The target was the protein component of ribonuclease P from Chloroflexota, part of the enzyme that trims the 5′ leader from precursor tRNA. The site combined a helical stretch near the N terminus with neighbouring strands and loops, and the binder was an antibody Fv.

Target sequence: MNRSFSLRSGSEFQRVWENGKSWSHPLLILRAYANGTEVSRFGFVAGKKVGKAVERNRAKRLLREAVRHRLKGIAPGWDIVFIARRDAEDAEFKAIDQAVENLLTRAHLFKFPIP

Starting design: VH: EVQLLESGGGLVQPGGSLRLSCAASGFDIDEYSLSWVRQAPGKGLEWVSSIFRILDSTYYADSVKGRFTISRDNSKNTLYLQMNSLRAEDTAVYYCARFPQPIDSTEPTEPVWGQGTTVTVSS VL: QAVLTQPASLSASPGASASLTCTLRSGLSLANDNVYWYQQKPGSPPQYLLRYQSDDDKQQGSGVPSRFSGSKDASANAGILLISGLQSEDEADYYCMILHSTGYVFGGGTKLTVL

Modelled complex:
């Protein structure tokens, strides 16, 4: 994923944490904050409940790949954080990929179609 | 039970140094953003510094930037504030605080405050 | 110019309501951000009351009576703490707080007197 599409600082993550809106799925949580710019940026988080470092890094890698597949279709102007939940530890890519699509749809973060 | 307990305050001369400690119990400090907030006698609350969970990013109020350093030791579950080049206007009660952060949840946690430790900077 | 402005004092009678304002500096907006409220009595640390972003995104602190509530006045660019059914124990200093830029900002505080 191009670095211009990544959240890069602790204060950027903190703003999404504190002030964003949430949507939940059994595998993931999405938080989104309207950033006032023309560009959307993404962050990926896996806490200790997901597992050890290997499991957390795998979950984050799968999330990045799922978002990368859809990057052109995602609405501009949002800071978006995906948070892996406990059940993401053992999830296959297809399940993660479907969860990402589900959350983006419910959050109205796709350019098209408009609900 | 979630608790924060500050220590290390005292009387110090201008130009001196102190290190404040904040011992956390009931949660792991590496999973939360943590802050120092101070209150001068008879005055309001003033944010001093935070360490944000992601990237361990540190931020400071302009009044303390370059003189104070926030850090944490995860093995001791303890937050620190190193205060150098102290001035009379740094005299305050210093609070350790855990401000809300929605980690692995749709619900943010409640803020938690310590009881405070007093720093007096006087000749 | 202060980022958040609160009136220095406010008085109200037992049983009445008090409306405490927290006004954000012009050129900035509270629209997407949480406003946090704290109560402080002499000799004690601040205690969390509530946060308010919108009617669909708010939190009452544990043990905080329902007579404490938050709102926003968009035309005034202000957060509001409403205390109804005032009791003598509500006499305290009240602070608002936001995450602004790279750090937190508190208002100057309002001393509420219950006469």
């Amino acid at each position: 994923m191009n670095r211009s599409f990544s959240l890069r600082s602790g204060s950027e993550f903190q703003r999404v944490w504190e002030n964003g809106k949430s949507w939940s799925h059994p595998l993931l949580i999405l938080r989104a904050y309207a950033n006032g710019t023309e560009v959307s940026r993404f962050g990926f988080v896996a806490g200790k409940k997901v597992g050890k470092a290997v499991e957390r890094n795998r979950a984050k890698r799968l999330l990045r790949e799922a978002v990368r597949h859809r990057l052109k279709g995602i609405a501009p102007g949002w800071d978006i954080v995906f948070i892996a939940r406990r059940d993401a530890e053992d999830a296959e890519f297809k399940a993660i990929d479907q969860a990402v699509e589900n959350l983006l749809t419910r959050a109205h973060l796709f350019k098209f179609p408009i609900p | 039970e979630v608790q924060l307990l500050e220590s290390g305050g005292g009387l110090v001369q201008p130009g001196g140094s102190l290190r404040l400690s904040c011992a956390a119990s009931g949660f792991d400090i590496d999973e939360y953003s943590l802050s120092w907030v101070r209150q001068a006698p008879g005055k309001g609350l003033e944010w001093v510094s935070s360490i944000f969970r992601i990237l361990d990013s540190t931020y400071y109020a302009d009044s303390v930037k370059g003189r104070f350093t926030i850090s944490r030791d995860n093995s001791k579950n303890t937050l620190y504030l190193q205060m150098n080049s102290l001035r009379a206007e740094d005299t305050a009660v210093y609070y350790c605080a855990r401000f809300p952060q929605p980690i692995d949840s749709t619900e943010p946690t409640e803020p938690v405050w310590g009881q405070g430790t007093t720093v007096t900077v006087s000749s | 110019q202060a980022v958040l402005t609160q009136p220095a004092s406010l008085s109200a009678s037992p049983g009445a309501s008090a409306s405490l304002t927290c006004t954000l500096r012009s050129g900035l907006s509270l629209a997407n951000d949480n406003v946090y409220w704290y109560q402080q009595k002499p000799g004690s640390p601040p205690q969390y009351l509530l946060r308010y972003q919108s009617d669909d995104d708010k939190q009452q602190g544990s043990g905080v009576p329902s007579r404490f509530s938050g709102s926003k006045d968009a035309s005034a660019n202000a957060g509001i703490l409403l205390i109804s059914g005032l009791q003598s124990e509500d006499e305290a200093d009240y602070y608002c707080m936001i995450l602004h830029s790279t750090g937190y900002v508190f208002g100057g505080g309002t001393k509420l007197t219950v006469l």

All structures and binding effects described here came from prediction, not measurement. Numbering runs sequentially along each chain rather than following an antibody scheme. Binder residues are labelled heavy or light, and unlabelled residues belong to the target. Each trial was compared with the working design, meaning the best one so far.

Trial 1 made heavy F52Y in CDR-H2, where the phenylalanine lay against Gly10, Ser11 and Gln14 of the target helix. For predicted binding, the change was beneficial, and it was kept. The tyrosine touched the same residues, while heavy Pro102 lost its packing with Trp17 and Arg31. An added hydroxyl may suit this polar patch, but the contacts did not explain the gain.

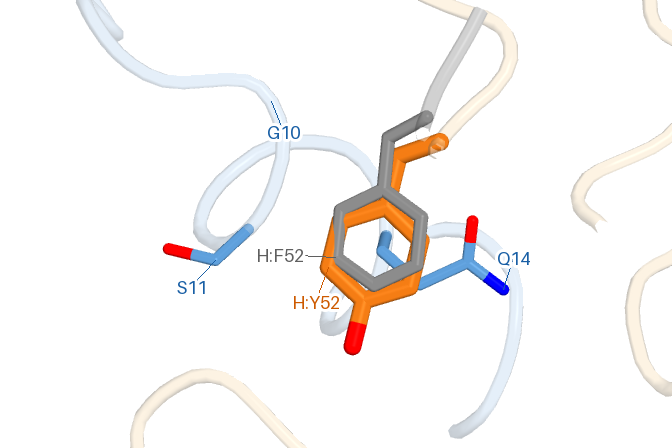
Heavy F52Y, with the old side chain in gray, the new one in orange, and target Gly10, Ser11 and Gln14 in blue. Each close-up shows one of several predicted models, with close polar atoms joined by dashes; the text counts only contacts that most of the models share.

Trial 2 made heavy F99D/I103L in CDR-H3. Heavy Phe99 had only grazed Glu18, and heavy Ile103 had rested against Trp17 and Val45. Carrying both changes, the binder was predicted to attach more firmly, so they joined the working design. The leucine retained only Trp17, and heavy Tyr59 took over from heavy Ser57 in hydrogen bonding to the Gly10 backbone. The aspartate sat near Glu18, normally an unfavourable pairing of like charges. New packing by heavy Leu55 and heavy Tyr59 suggested a better-seated CDR-H2, but neither change could be credited alone.

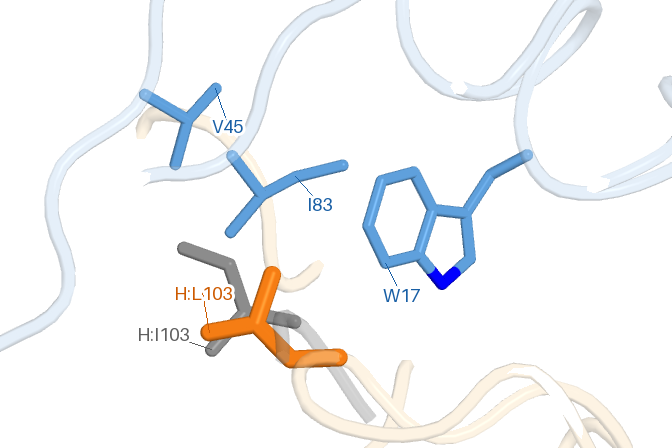
Heavy I103L with target Trp17, Val45 and Ile83.

Trial 3 made heavy Y52Q/Y59S. Heavy Tyr52 had touched Ser11 and Gln14, while heavy Tyr59 had covered Gly10 and Ser11 and hydrogen bonded to their backbone. Predicted affinity was compromised, and the pair was dropped. The glutamine hydrogen bonded to Gln14, but the serine made no lasting contact. Removing both rings probably left the start of the helix poorly covered.

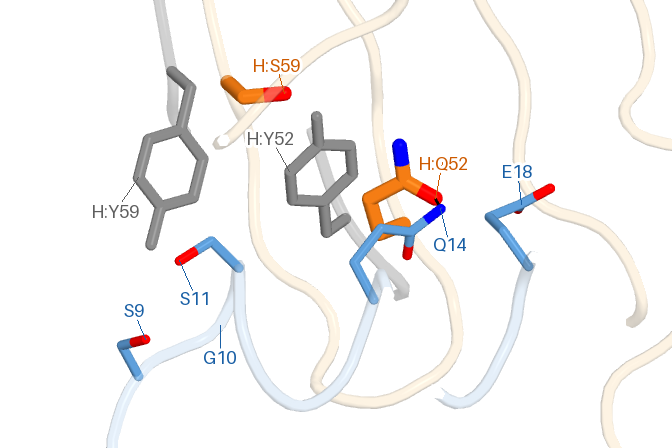
Heavy Y52Q/Y59S near target Gly10, Ser11 and Gln14.

Trial 4 made heavy T106I in CDR-H3, where the threonine met the strand residues Ser22, Ser24 and Ile29. For modelled binding, the change was inconsequential, and it was not kept. Isoleucine met the same partners, which suggested that a branched shape served here with or without a hydroxyl.

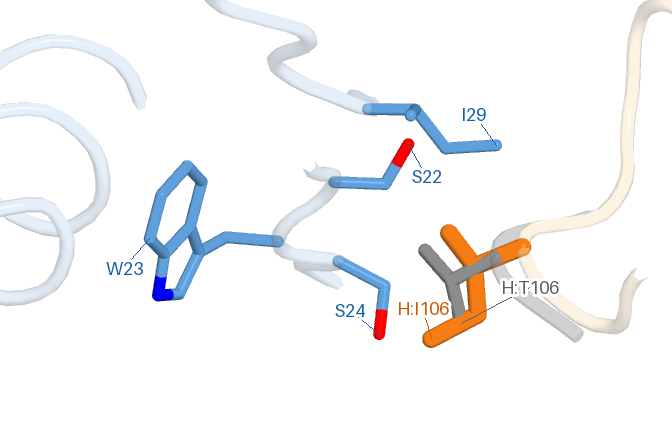
Heavy T106I beside target Ser22, Ser24 and Ile29.

Trial 5 made light N32F/Q53W. In CDR-L1, light Asn32 had touched Tyr33 and hydrogen bonded to the Ala34 backbone; in CDR-L2, light Gln53 had just brushed Lys21. With this pair, the binder was expected to attach less firmly, and the working design stood. The phenylalanine lay against Tyr33 and Ala34, and the tryptophan against Lys21. The added packing perhaps failed to repay the lost backbone bond, though either change could have been responsible.

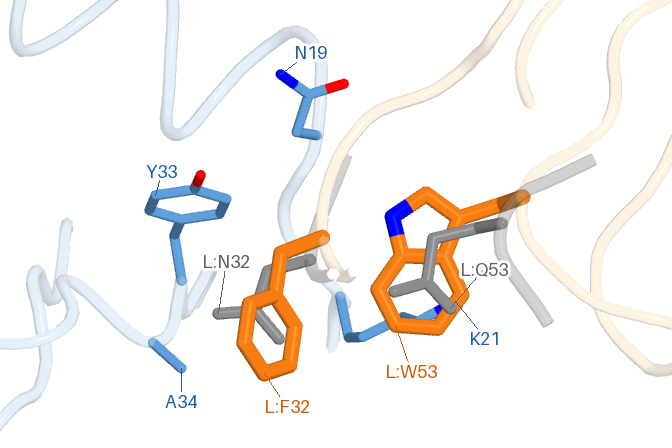
Light N32F/Q53W with target Lys21, Tyr33 and Ala34.

Trial 6 made heavy Q101H in CDR-H3. The glutamine had leaned on Trp17, bonded to it through its own backbone, and hydrogen bonded to Arg31. Computed affinity was essentially unaltered, so glutamine stayed. Histidine preserved the Trp17 contacts and exchanged the Arg31 bond for one to the Glu18 backbone, apparently an even trade.

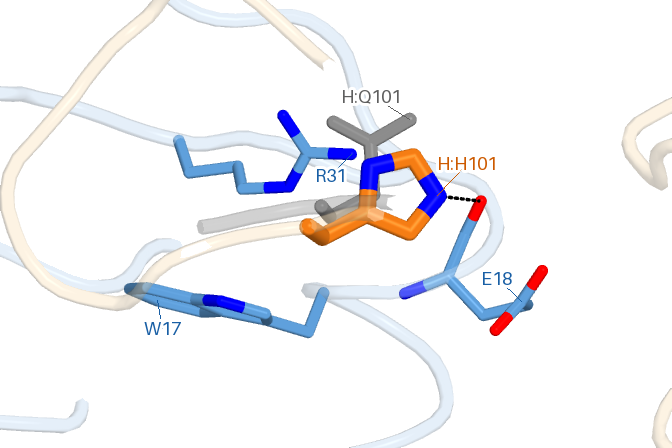
Heavy Q101H among target Trp17, Glu18 and Arg31.

Trial 7 made heavy I54V in CDR-H2, where the isoleucine occupied a hydrophobic patch formed by Phe13, Trp17 and Val45. The change mattered little to predicted binding and was set aside. Valine reached the same residues, so the extra carbon of isoleucine seemed dispensable.

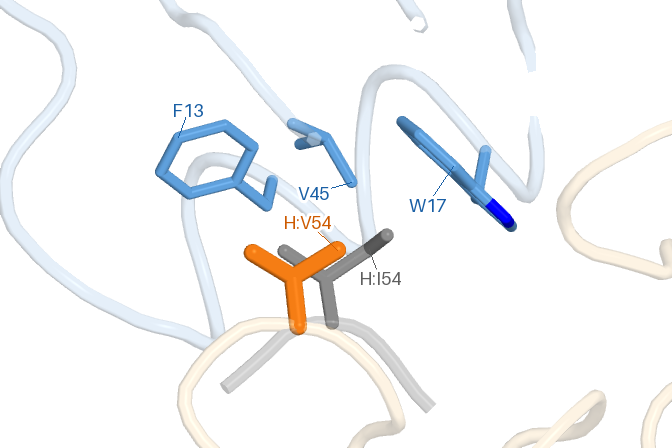
Heavy I54V against target Phe13, Trp17 and Val45.

Trial 8 made light N34G in CDR-L1. The asparagine had hydrogen bonded to the Glu18 backbone through its side chain, and to Asn19 through its own backbone. The binder was predicted to hold less firmly, and the change was discarded. Glycine kept only the Asn19 bond. The missing side-chain bond was a likely cause, possibly along with a more flexible loop.

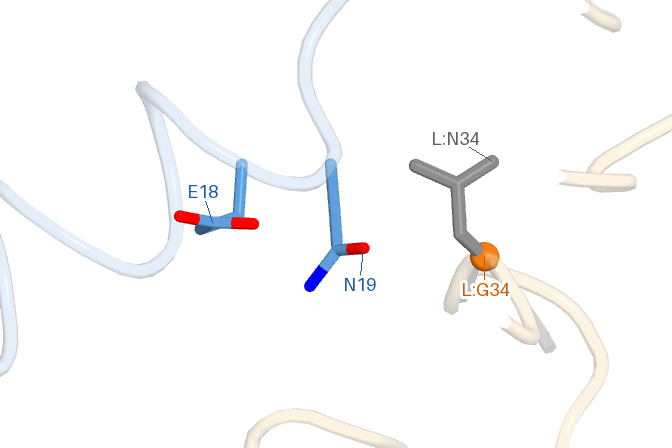
Light N34G beside target Glu18 and Asn19.

Trial 9 made heavy S33I in CDR-H1, where the serine hydrogen bonded to Gln14. For predicted binding, this was very harmful, and serine stayed. Isoleucine touched Trp17 instead, while light Tyr104 also lost its bond to Gln14, and CDR-H2 lost contacts with Ser9 and Ser11. Such scattered losses suggested that a bulky, nonpolar side chain had disturbed the fit around the helix.

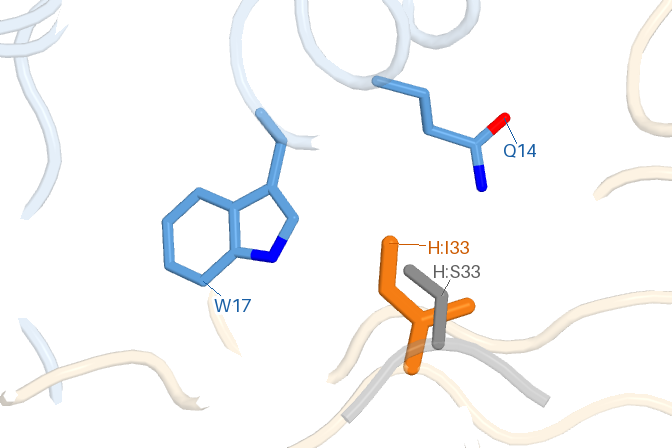
Heavy S33I with target Gln14 and Trp17.

Trial 10 made heavy Y52N/light D57S. Heavy Tyr52 had lain against Ser11 and Gln14, and light Asp57 in CDR-L2 had formed a salt bridge with Lys21. Modelled affinity was compromised, and neither change was kept. The asparagine hydrogen bonded to Gln14 without the ring's packing, the serine found no stable partner, and heavy Tyr59 lost its bonds to the target backbone. Losing the ring, the salt bridge or both could have explained the decline.

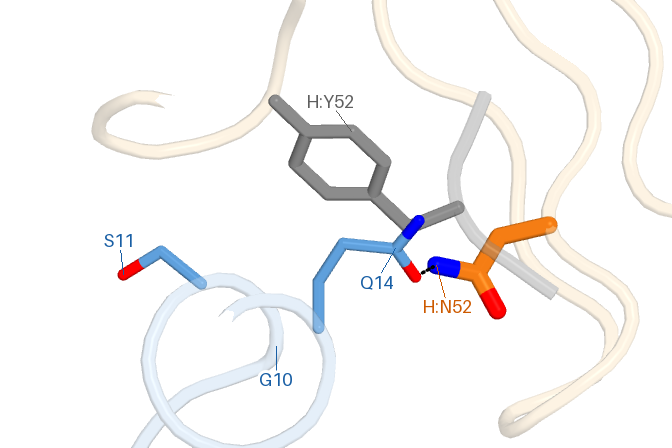
Heavy Y52N near target Gly10, Ser11 and Gln14.

Trial 11 made heavy Q101T, again replacing the glutamine that contacted Trp17 and Arg31. Carrying it, the binder was expected to attach about as firmly, and the working design stood. Threonine kept the packing and backbone bond with Trp17 but did not bond to Arg31. Together with the histidine result, this implied that the Arg31 bond contributed little.

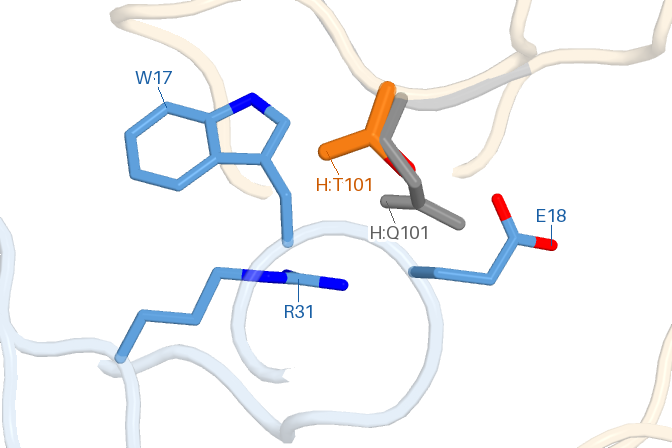
Heavy Q101T with target Trp17, Glu18 and Arg31.

Trial 12 made heavy S57R in CDR-H2, where the serine now scarcely reached Gly10. Predicted affinity was about the same, and the change was not adopted. Arginine only skimmed Ser9 and Gly10, as might be expected at the rim of an interface. Heavy Ser33 lost its Gln14 bond without evident cost, hinting that the isoleucine in trial 9 had done more than remove that bond.

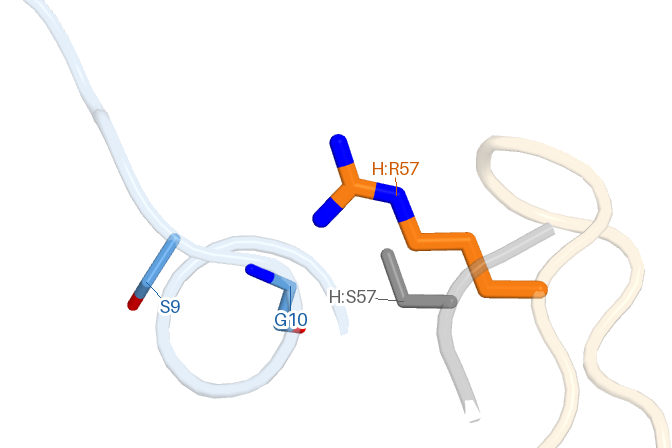
Heavy S57R beside target Ser9 and Gly10.

Trial 13 made heavy Y52R/L55H. The tyrosine had covered Ser11 and Gln14, and the leucine had touched Ser9 and Phe13. For computed binding, the pair was very harmful and was rejected. Arginine contacted and hydrogen bonded to Gln14, but histidine hardly reached Phe13, and heavy Tyr59 let go of Gly10. Polar replacements probably undid the close packing of CDR-H2, although their separate shares remained unknown.

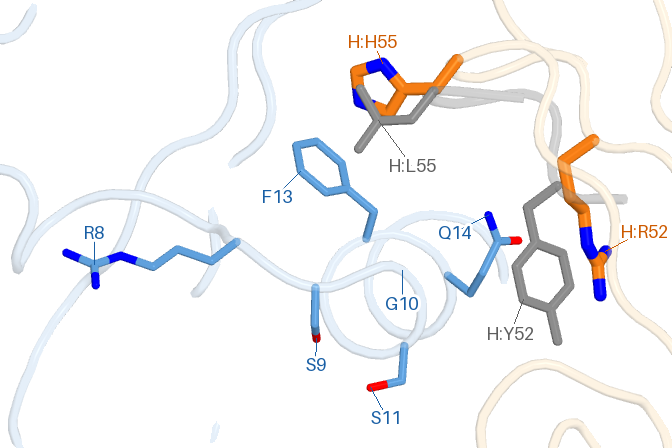
Heavy Y52R/L55H with target Ser9, Ser11, Phe13 and Gln14.

Trial 14 made heavy D104W in CDR-H3, where the aspartate formed a salt bridge with Arg85. The binder was predicted to attach with roughly equal firmness, so aspartate stayed. Tryptophan settled against Gly47 and Ile83, and this packing may have offset the lost charge pair.

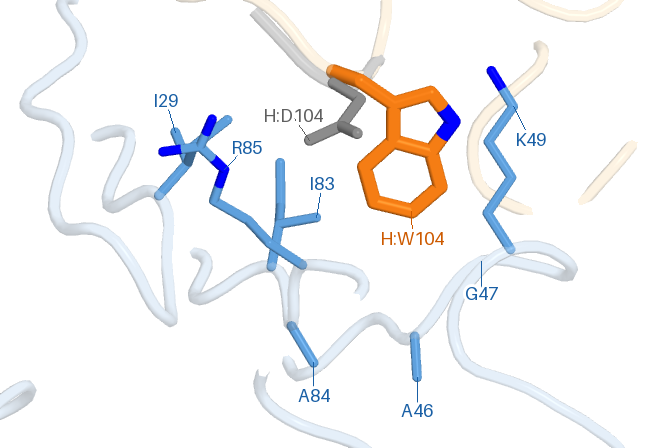
Heavy D104W near target Gly47, Ile83 and Arg85.

Trial 15 made light D33Y in CDR-L1. The aspartate had touched the target's Asn19 and Tyr33 and hydrogen bonded to the latter. Predicted affinity was severely compromised, and the change was dropped. The new ring merely brushed Asn19, while the bonds from light Asn32 to Ala34 and from light Tyr104 to Glu18 disappeared. Tyrosine was probably too large for this polar niche and unsettled its neighbours.

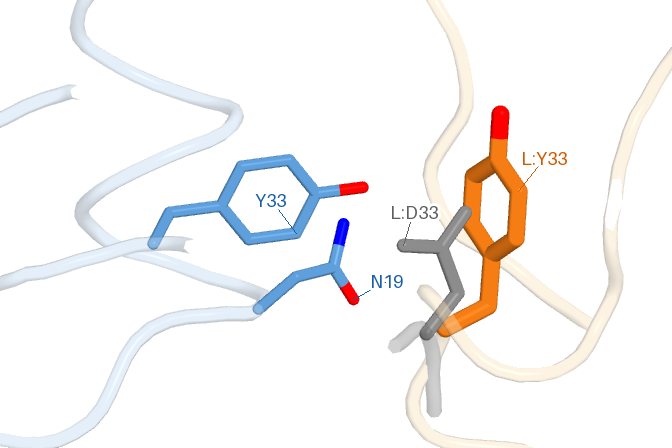
Light D33Y beside target Asn19 and Tyr33.

Trial 16 made light L99Q in CDR-L3, where the leucine lay across Gln14, Arg15 and Glu18. For modelled binding, the change was harmful, and leucine stayed. Glutamine retained Arg15 and Glu18 but lost Gln14. Long polar side chains like these have nonpolar stems, which leucine probably matched better.

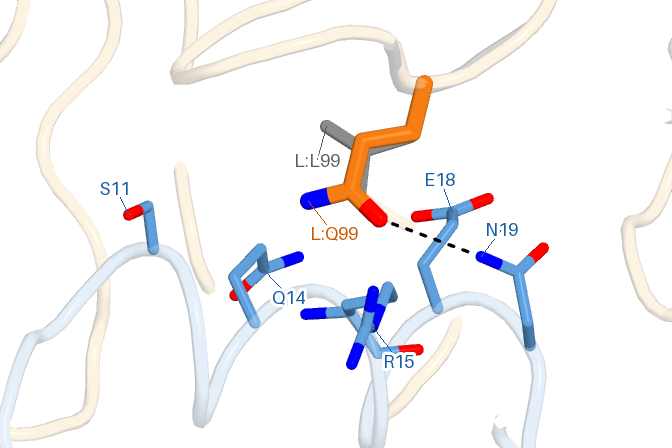
Light L99Q against target Gln14, Arg15 and Glu18.

The best design overall was the one from trial 2, carrying heavy F52Y/F99D/I103L and an unchanged light chain. It was predicted to bind far better than the starting design, and its interface was modelled with confidence.

Final design: VH: EVQLLESGGGLVQPGGSLRLSCAASGFDIDEYSLSWVRQAPGKGLEWVSSIYRILDSTYYADSVKGRFTISRDNSKNTLYLQMNSLRAEDTAVYYCARDPQPLDSTEPTEPVWGQGTTVTVSS VL: QAVLTQPASLSASPGASASLTCTLRSGLSLANDNVYWYQQKPGSPPQYLLRYQSDDDKQQGSGVPSRFSGSKDASANAGILLISGLQSEDEADYYCMILHSTGYVFGGGTKLTVL

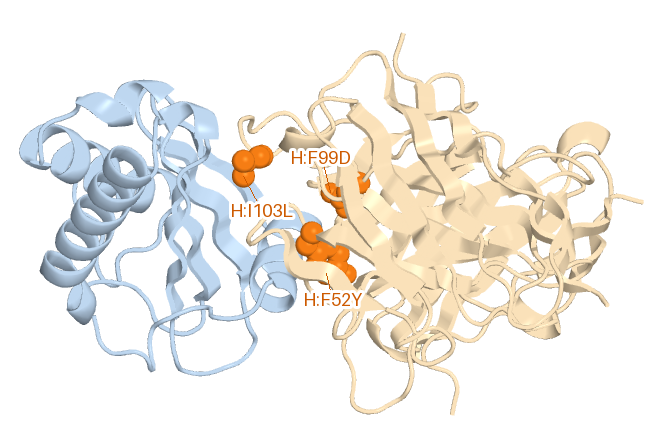
The final complex, with the target in pale blue, the binder in pale orange, and side chains that differ from the start as orange spheres.

For this target, the predictions favoured a binder that gripped the helix from Gly10 to Asn19 with both chains. On the heavy side, that meant an aromatic ring at 52, preferably tyrosine, a small serine at 33, and aliphatic side chains at 54 and 103 against Trp17. Heavy Leu55 and heavy Tyr59 appeared to support this grip, and light Asp57 paired with Lys21, though each was changed only alongside another residue. Heavy Asp99 and heavy Leu103 were likewise favoured only as a pair. On the light side, the predictions favoured short hydrogen-bonding side chains at 33 and 34, and leucine at 99 across the helix.

Heavy 54, 57, 101, 104 and 106 tolerated the replacements tried, without predicted gain. The changes to avoid were added bulk at heavy 33 or light 33, removal of the side chain at light 34, and the exchange of close aromatic or aliphatic packing along the helix for polar side chains, even when these offered a new hydrogen bond.